The awkward thing about this site is that it is greasy and highly charged at once. The target is a putative pre-16S rRNA nuclease from Actinomycetes (possibly one domain of it). The face in question offers a strip of valine, leucine, isoleucine and alanine, fringed by arginines with a few acids among them, plus an exposed strand edge. A binder has to bury oil against the strip, answer the charges around it and pair its backbone with that edge. The starting minibinder, 81 residues long, tries this with a four-stranded sheet, an acidic N-terminal loop and a helix behind. Everything below, structures and outcomes alike, was computed by a structure prediction model; nobody has tested it at the bench.

Target: MTSRVSFAVDYGARRIGVARCDSDRILALPVATITADKYGGHLDELMDLIAEYEVSDVFVGLPSHLSGAEGASADAARRFARALARRIAQPVRLIDERLTTVQAHAQLSEAGRSSRDRRSVIDQASAVILLEHVLETERRTGAIPGRLVA
Starting binder: DDDDSSNVIPDMRYLYVDDKIRAFLQKFRKGDIWYFMLFVFKGKLLIHVEYAKKTDDEKEVEEARKFMEKIAKKIVKELKQ

Co-folded model of the target and the binder:
Amino acid sequence: MTSRVSFAVDYGARRIGVARCDSDRILALPVATITADKYGGHLDELMDLIAEYEVSDVFVGLPSHLSGAEGASADAARRFARALARRIAQPVRLIDERLTTVQAHAQLSEAGRSSRDRRSVIDQASAVILLEHVLETERRTGAIPGRLVA
Amino acid sequence: DDDDSSNVIPDMRYLYVDDKIRAFLQKFRKGDIWYFMLFVFKGKLLIHVEYAKKTDDEKEVEEARKFMEKIAKKIVKELKQ
Repeated sequence: MTSRVSFAVDYGARRIGVARCDSDRILALPVATITADKYGGHLDELMDLIAEYEVSDVFVGLPSHLSGAEGASADAARRFARALARRIAQPVRLIDERLTTVQAHAQLSEAGRSSRDRRSVIDQASAVILLEHVLETERRTGAIPGRLVA
Repeated sequence: DDDDSSNVIPDMRYLYVDDKIRAFLQKFRKGDIWYFMLFVFKGKLLIHVEYAKKTDDEKEVEEARKFMEKIAKKIVKELKQ
């Protein structure tokens, strides 16, 4: 009985990025992008993933600049985290990790109409980066970062 | 109309990891277009570089990957200074 898998969740109004760590807590990896649903179907999908990966705890970011700020606010992310915490036994923690983004693009003029897969991958990367910061903080301080959701 | 729900899981590879700097490269294909997305971060600073190439030639995909790795190396070198 040795390893623990955490999820990090980058909540947005339209899309939710999900990342996990390995059982040794060395690196973060993408898991999925979930479509946000005003009826809460995304909570069910996330709960299925939490069970699949045998997740031990969940970190929800506040706020995330990589998600494209699709109407999500700190209040929306807090409400999401509270709703998740009511549905699962695992601890849910809020992480206040803001990034200053500098983007540089190297693009060819070749046709690429669809950006939905691109946006999905970016949301997953946001969750990966969030979890990487969690793991770094844990290594540096010896403590689990974030504020437990009541 | 394209579906907003997409669950592409990219091929991800860490290119650089130390106590302060992380760099990873994600690649995925949609049809005959390959997307390469480089993320380099140090603390709260994030650098995001994208490269897209329309090709079905695996040699060109490998050349694009190596091109992105060279960019990552240069960025990491600058962030160390």

The first trial was K30N, on the binder's second strand. In silico, K30N should raise affinity for the target, by a clear margin. K30 had formed a salt bridge with the target's D117, and N30 only grazed that residue. Arginines flank D117, so one less positive charge on the binder may have more than repaid the lost bridge. K30N was carried forward.

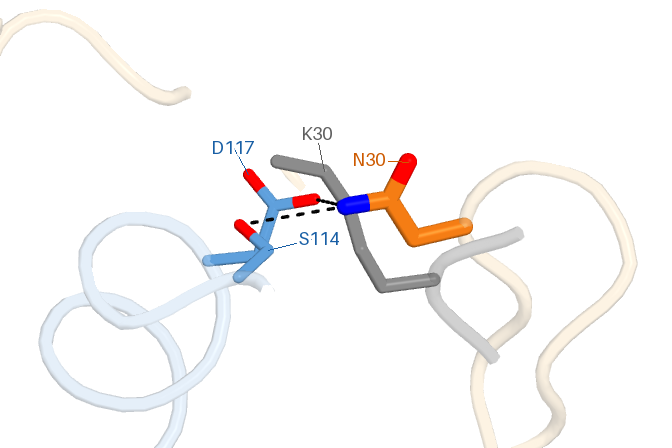
K30N, with the old side chain in gray, the new one in orange and the target's S114 and D117 in blue. Dashes in these pictures mark polar contacts in a single prediction; the description keeps to bonds found in a majority of the models.

The second trial was I71L, on the binder's helix. Should I71L be made, recognition of the target was predicted to continue essentially unaltered. Both I71 and L71 touched the target's L108 only lightly, and the two side chains are equally greasy and similar in size, which probably explains the flat result. The running best kept I71.

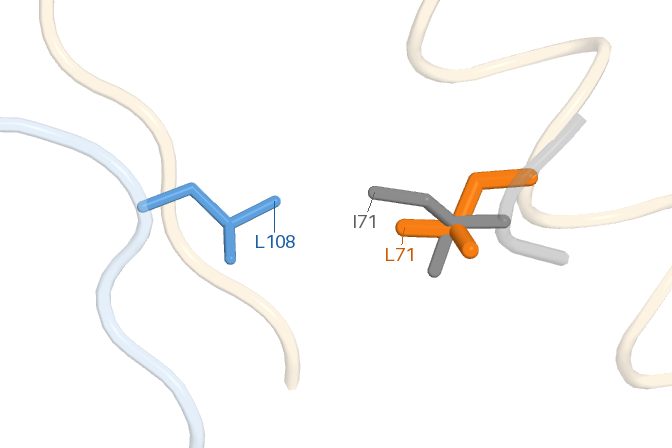
I71L beside the target's L108.

The third trial was A52S, on the fourth strand. Predicted affinity for the A52S variant went down. The backbone hydrogen bond from residue 52 to the target's S109 survived, but A52's packing against the target's A111 did not. A polar hydroxyl is probably a poor trade for a methyl in that small greasy contact. A52 stayed.

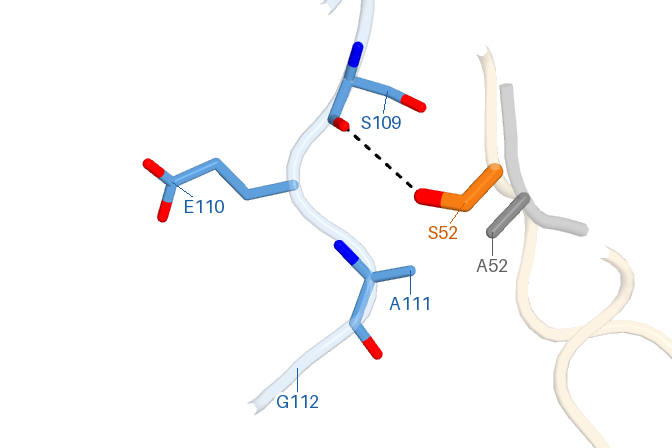
A52S near the target's S109, E110, A111 and G112.

The fourth trial was F39A, in the middle of the third strand. In silico, F39A should lower affinity for the target, and by a lot. F39 had packed on the target's A125; with A39 the model could no longer place the binder with any confidence. The likely reason is the loss of a large aromatic surface from the greasy core. F39 stayed.

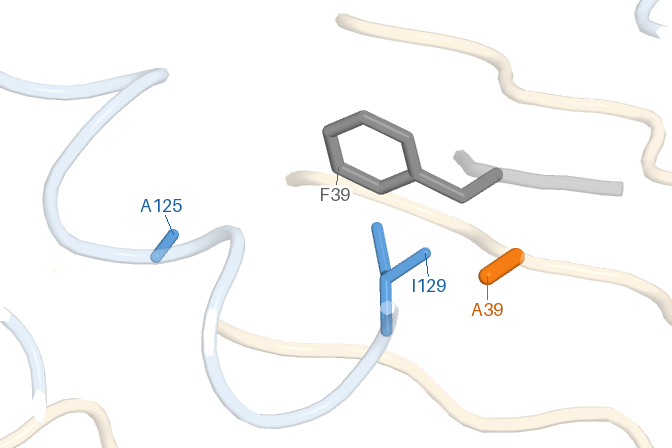
F39A facing the target's A125 and I129.

The fifth trial was F67Y, on the helix. Should F67Y be made, recognition of the target was predicted to deteriorate. Y67 still rested on the target's L108, as F67 had, so the added hydroxyl, which prefers water to leucine, is the plausible cost. Binder residue A52 also lost its packing on the target's A111. F67 stayed.

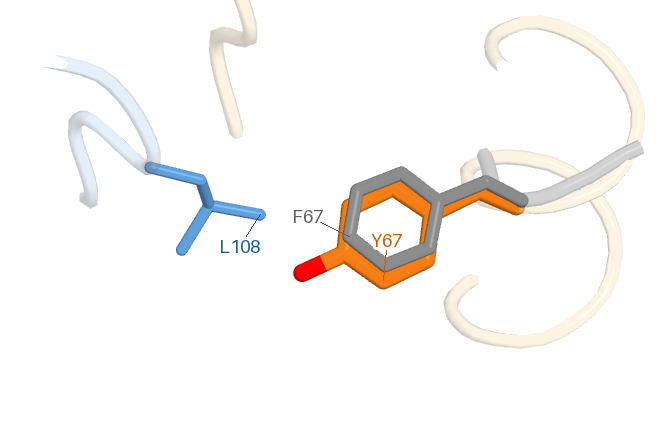
F67Y against the target's L108.

The sixth trial was K44L, in the loop leading into the fourth strand. Predicted affinity for the K44L variant went down steeply. K44 had lain over the target's L99 and T101 while its backbone paired with T101 and V102. With L44, no trustworthy placement emerged. Leucine brings grease to a polar edge of the site, which may be the trouble. K44 stayed.

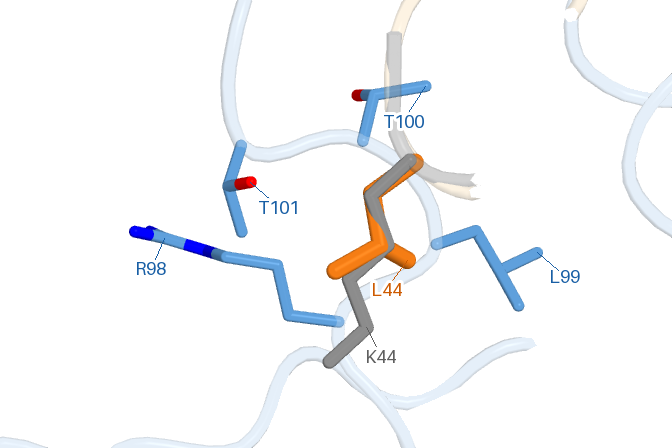
K44L, laid onto the earlier design's pose, with the target's R98, L99, T100 and T101.

The seventh trial was M37W, on the third strand. In silico, M37W should lower affinity for the target, again heavily. W37 actually covered more than M37 had, adding the target's V121 to R118 and I122. But three binder neighbors lost packing: F24 on A125, Q26 on V121 and F28 on D117. The bulky indole probably crowded them. M37 stayed.

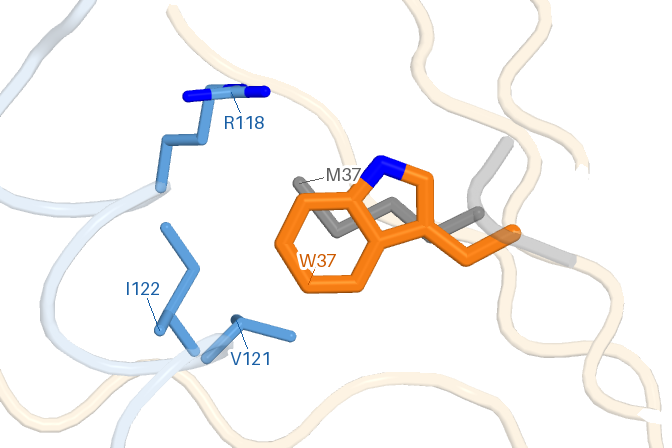
M37W over the target's R118, V121 and I122.

The eighth trial was D4E+K44H, one change in the N-terminal loop and one at the loop position seen before. Should D4E+K44H be made, recognition of the target was predicted to continue much as before. E4 lost D4's salt bridge with the target's R14, though binder D3 moved onto that arginine. H44 shifted to the target's R98 and kept a backbone pairing with T101. Gains and losses may simply have balanced. Neither substitution was adopted.

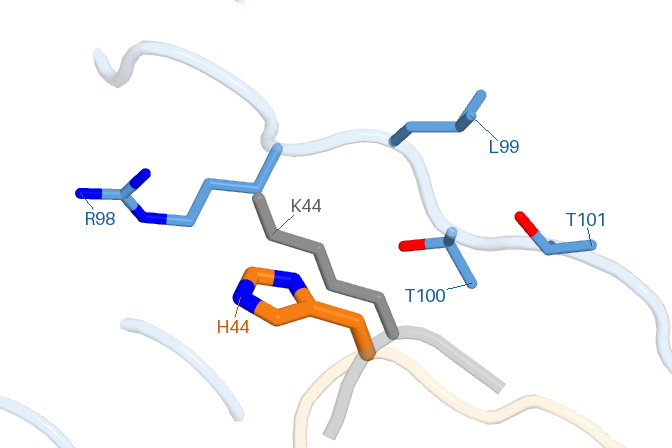
K44H near the target's R98, L99, T100 and T101.

The ninth trial was D4S+P10M+F39M, two loop changes and one in the third strand. Predicted affinity for the D4S+P10M+F39M variant went down severely, with no dependable pose. At stake were D4's salt bridge with the target's R14, P10's packing on P30 and V121, and F39's packing on A125. Losing a charge opposite an arginine can hardly have helped, but the trial can't divide the blame. All three reverted.

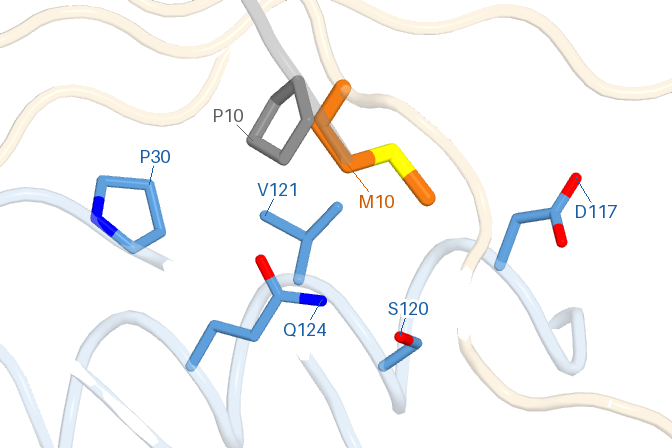
P10M near the target's P30, D117, S120, V121 and Q124.

The tenth trial was M37S+E50P, on the third and fourth strands. In silico, M37S+E50P should lower affinity for the target drastically. E50 had paired its backbone with the target's A106 and L108 and bridged to R118; M37 had covered R118 and I122. Proline cannot donate a backbone hydrogen bond and carries no charge, while serine is small and polar, so either could have hurt. The model lost the pose, and the running best was unchanged.

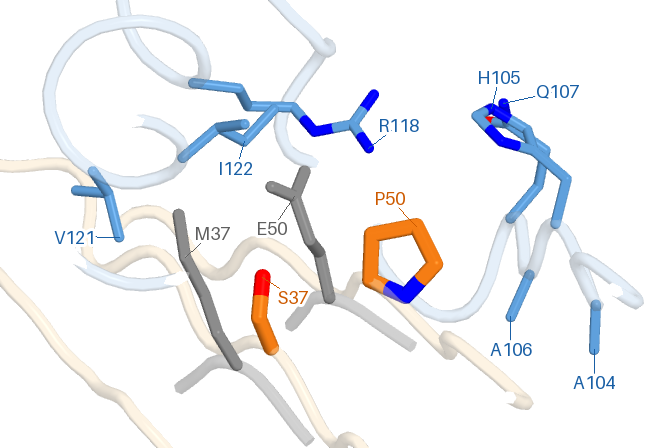
M37S and E50P with the target's A104, H105, A106, Q107, R118, V121 and I122.

The eleventh trial was K74E, on the helix. Should K74E be made, recognition of the target was predicted to improve clearly. Neither K74 nor E74 held a steady contact with the target, so the contacts don't explain it. A longer-range effect of swapping positive charge for negative, opposite an arginine-rich protein, is possible but unproven. K74E joined K30N in the running best.

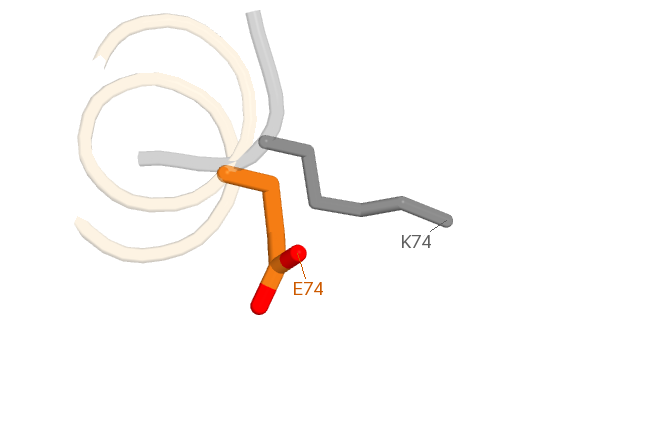
K74E on the binder's helix, with no target residue close enough to be drawn.

The twelfth trial was K44L once more, now on the updated background. Predicted affinity for the K44L variant went down by a wide margin. This time the model did produce a pose: L44 packed on the target's L99 and T100, but the backbone pairing with T101 and V102 was gone. Grease on L99 evidently didn't make up for that. K44 stayed.

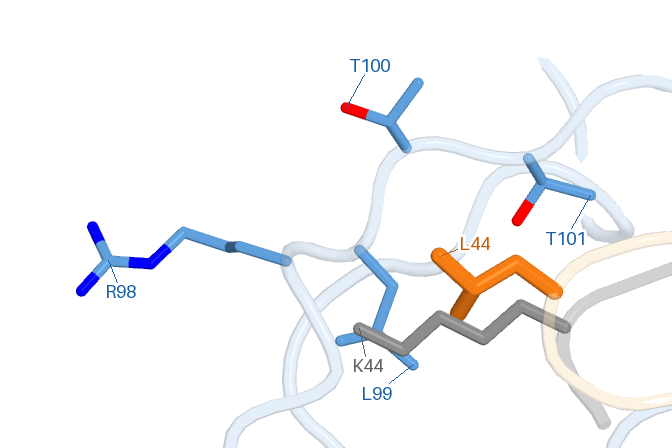
K44L on the newer background, with the target's R98, L99, T100 and T101.

The thirteenth trial was H48G, on the fourth strand. In silico, H48G should lower affinity for the target. G48 kept the backbone pairing with the target's A104 and A106 but gave up H48's packing on H105. Glycine is also the most flexible residue, and a looser edge strand may have been part of the cost. H48 stayed.

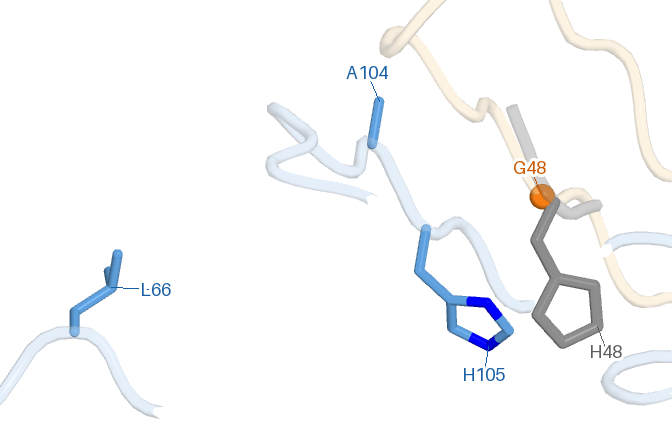
H48G near the target's L66, A104 and H105.

The fourteenth trial was D4E+S5A, side by side in the N-terminal loop. Should D4E+S5A be made, recognition of the target was predicted to improve clearly. E4 bridged to the target's R116 where D4 had bridged to R119, and binder D3 picked up R14. S5 had hardly met the target; A5 packed on T33, I34 and T35, with a backbone hydrogen bond to T35. A small greasy residue plausibly suits that spot, but the pair was never split. Both were carried forward.

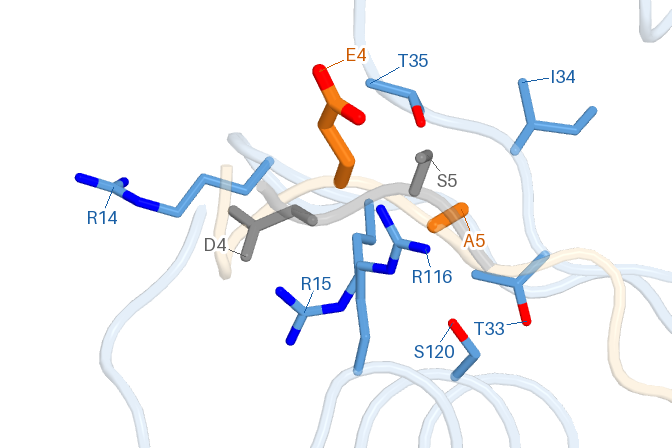
D4E and S5A among the target's R14, R15, T33, I34, T35, R116 and S120.

The fifteenth trial was F41W+A52T, on the third and fourth strands. Predicted affinity for the F41W+A52T variant went down. W41 swapped the target's I129 for H133 while holding E132. T52 gained a side-chain hydrogen bond to S109 but lost A111, the same packing that A52S had lost. That fits a preference for plain alanine at 52, though F41W may share the blame. Both reverted.

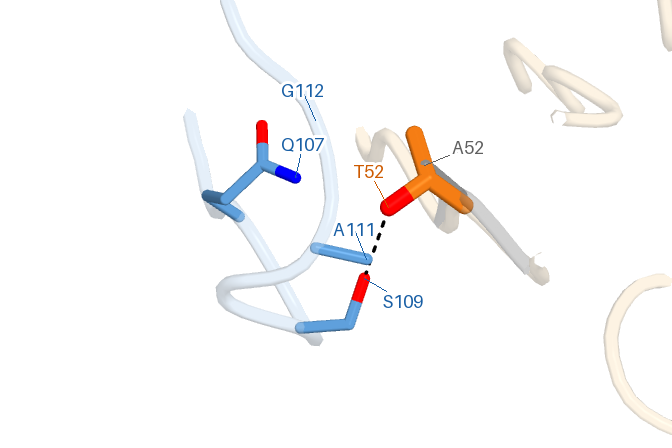
A52T near the target's Q107, S109, A111 and G112.

The sixteenth trial was L46Y+E50D+K53R, all on the fourth strand. In silico, L46Y+E50D+K53R should lower affinity for the target very substantially. L46 had been buried against the target's L66, T100, Q103 and I129, E50 had bridged to R118, and K53 had hardly mattered. A larger, more polar tyrosine may not have fitted the pocket, but with no reliable pose the cause stays open. All three reverted.

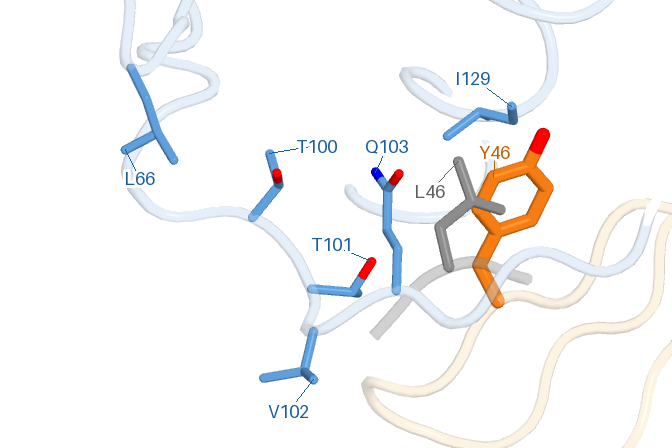
L46Y with the target's L66, T100, T101, V102, Q103 and I129.

The seventeenth trial was Q26M+H48S+Y51H, one change on the second strand and two on the fourth. Should Q26M+H48S+Y51H be made, recognition of the target was predicted to improve clearly. M26 spread from the target's V121 onto P30 and A125 as well, as a greasy side chain should. S48 only brushed its old partners, and H51 kept L108 but dropped S109. M26 looks like the likeliest contributor, yet nothing isolates it. All three were carried forward.

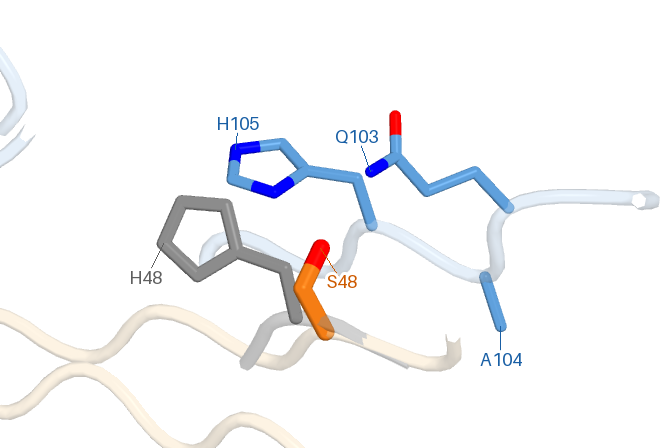
H48S near the target's Q103, A104 and H105.

The eighteenth trial was G43V, in the loop before the fourth strand. Predicted affinity for the G43V variant stayed about the same. Neither G43 nor V43 held a steady contact with the target, which fits the flat result. G43 stayed.

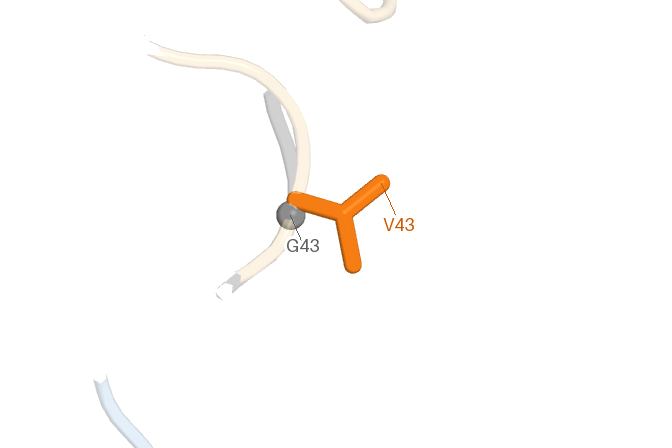
G43V in its loop, with no target residue close enough to be drawn.

That leaves the seventeenth-trial design as the overall best: the start plus K30N, K74E, D4E, S5A, Q26M, H48S and Y51H. It was predicted to bind far better than the start, in a confidently modelled pose.

Final binder: DDDEASNVIPDMRYLYVDDKIRAFLMKFRNGDIWYFMLFVFKGKLLISVEHAKKTDDEKEVEEARKFMEKIAKEIVKELKQ

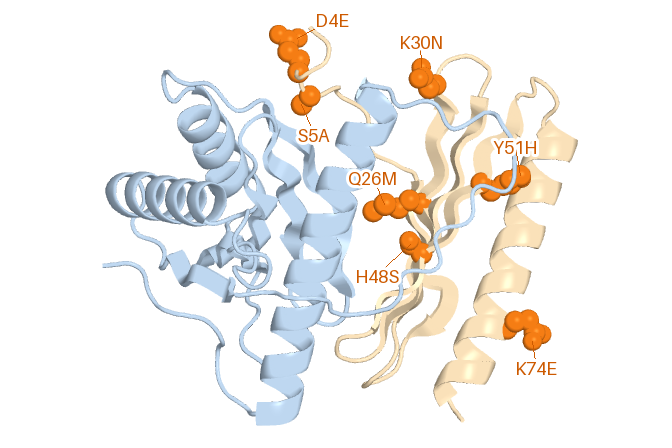
The whole final complex, target in pale blue and binder in pale orange, with the side chains that differ from the start as orange spheres.

So, what the predictions favor against this target. Put grease over the central strip: an aromatic at 39 (alanine failed badly there), methionine at 37 rather than tryptophan, and probably leucine at 46 and methionine at 26, though those two were only tried in company. Keep 52 small and nonpolar against the target's A111, and 67 a phenylalanine on L108. Hold acids toward the arginines: the N-terminal loop reaches R14 and its neighbors, and E50 meets R118 while its backbone pairs with the target's strand. Dropping lysines at 30 and 74 also paid off in the model, the latter for reasons the contacts don't show. At 44, keep a polar side chain; lysine served, histidine was tolerated in a pair, and leucine failed twice. Avoid glycine at 48, where serine was accepted within a winning trio, and be wary of proline in the pairing strand. Positions that scarcely touch the target, such as 43 and 71, gave little back.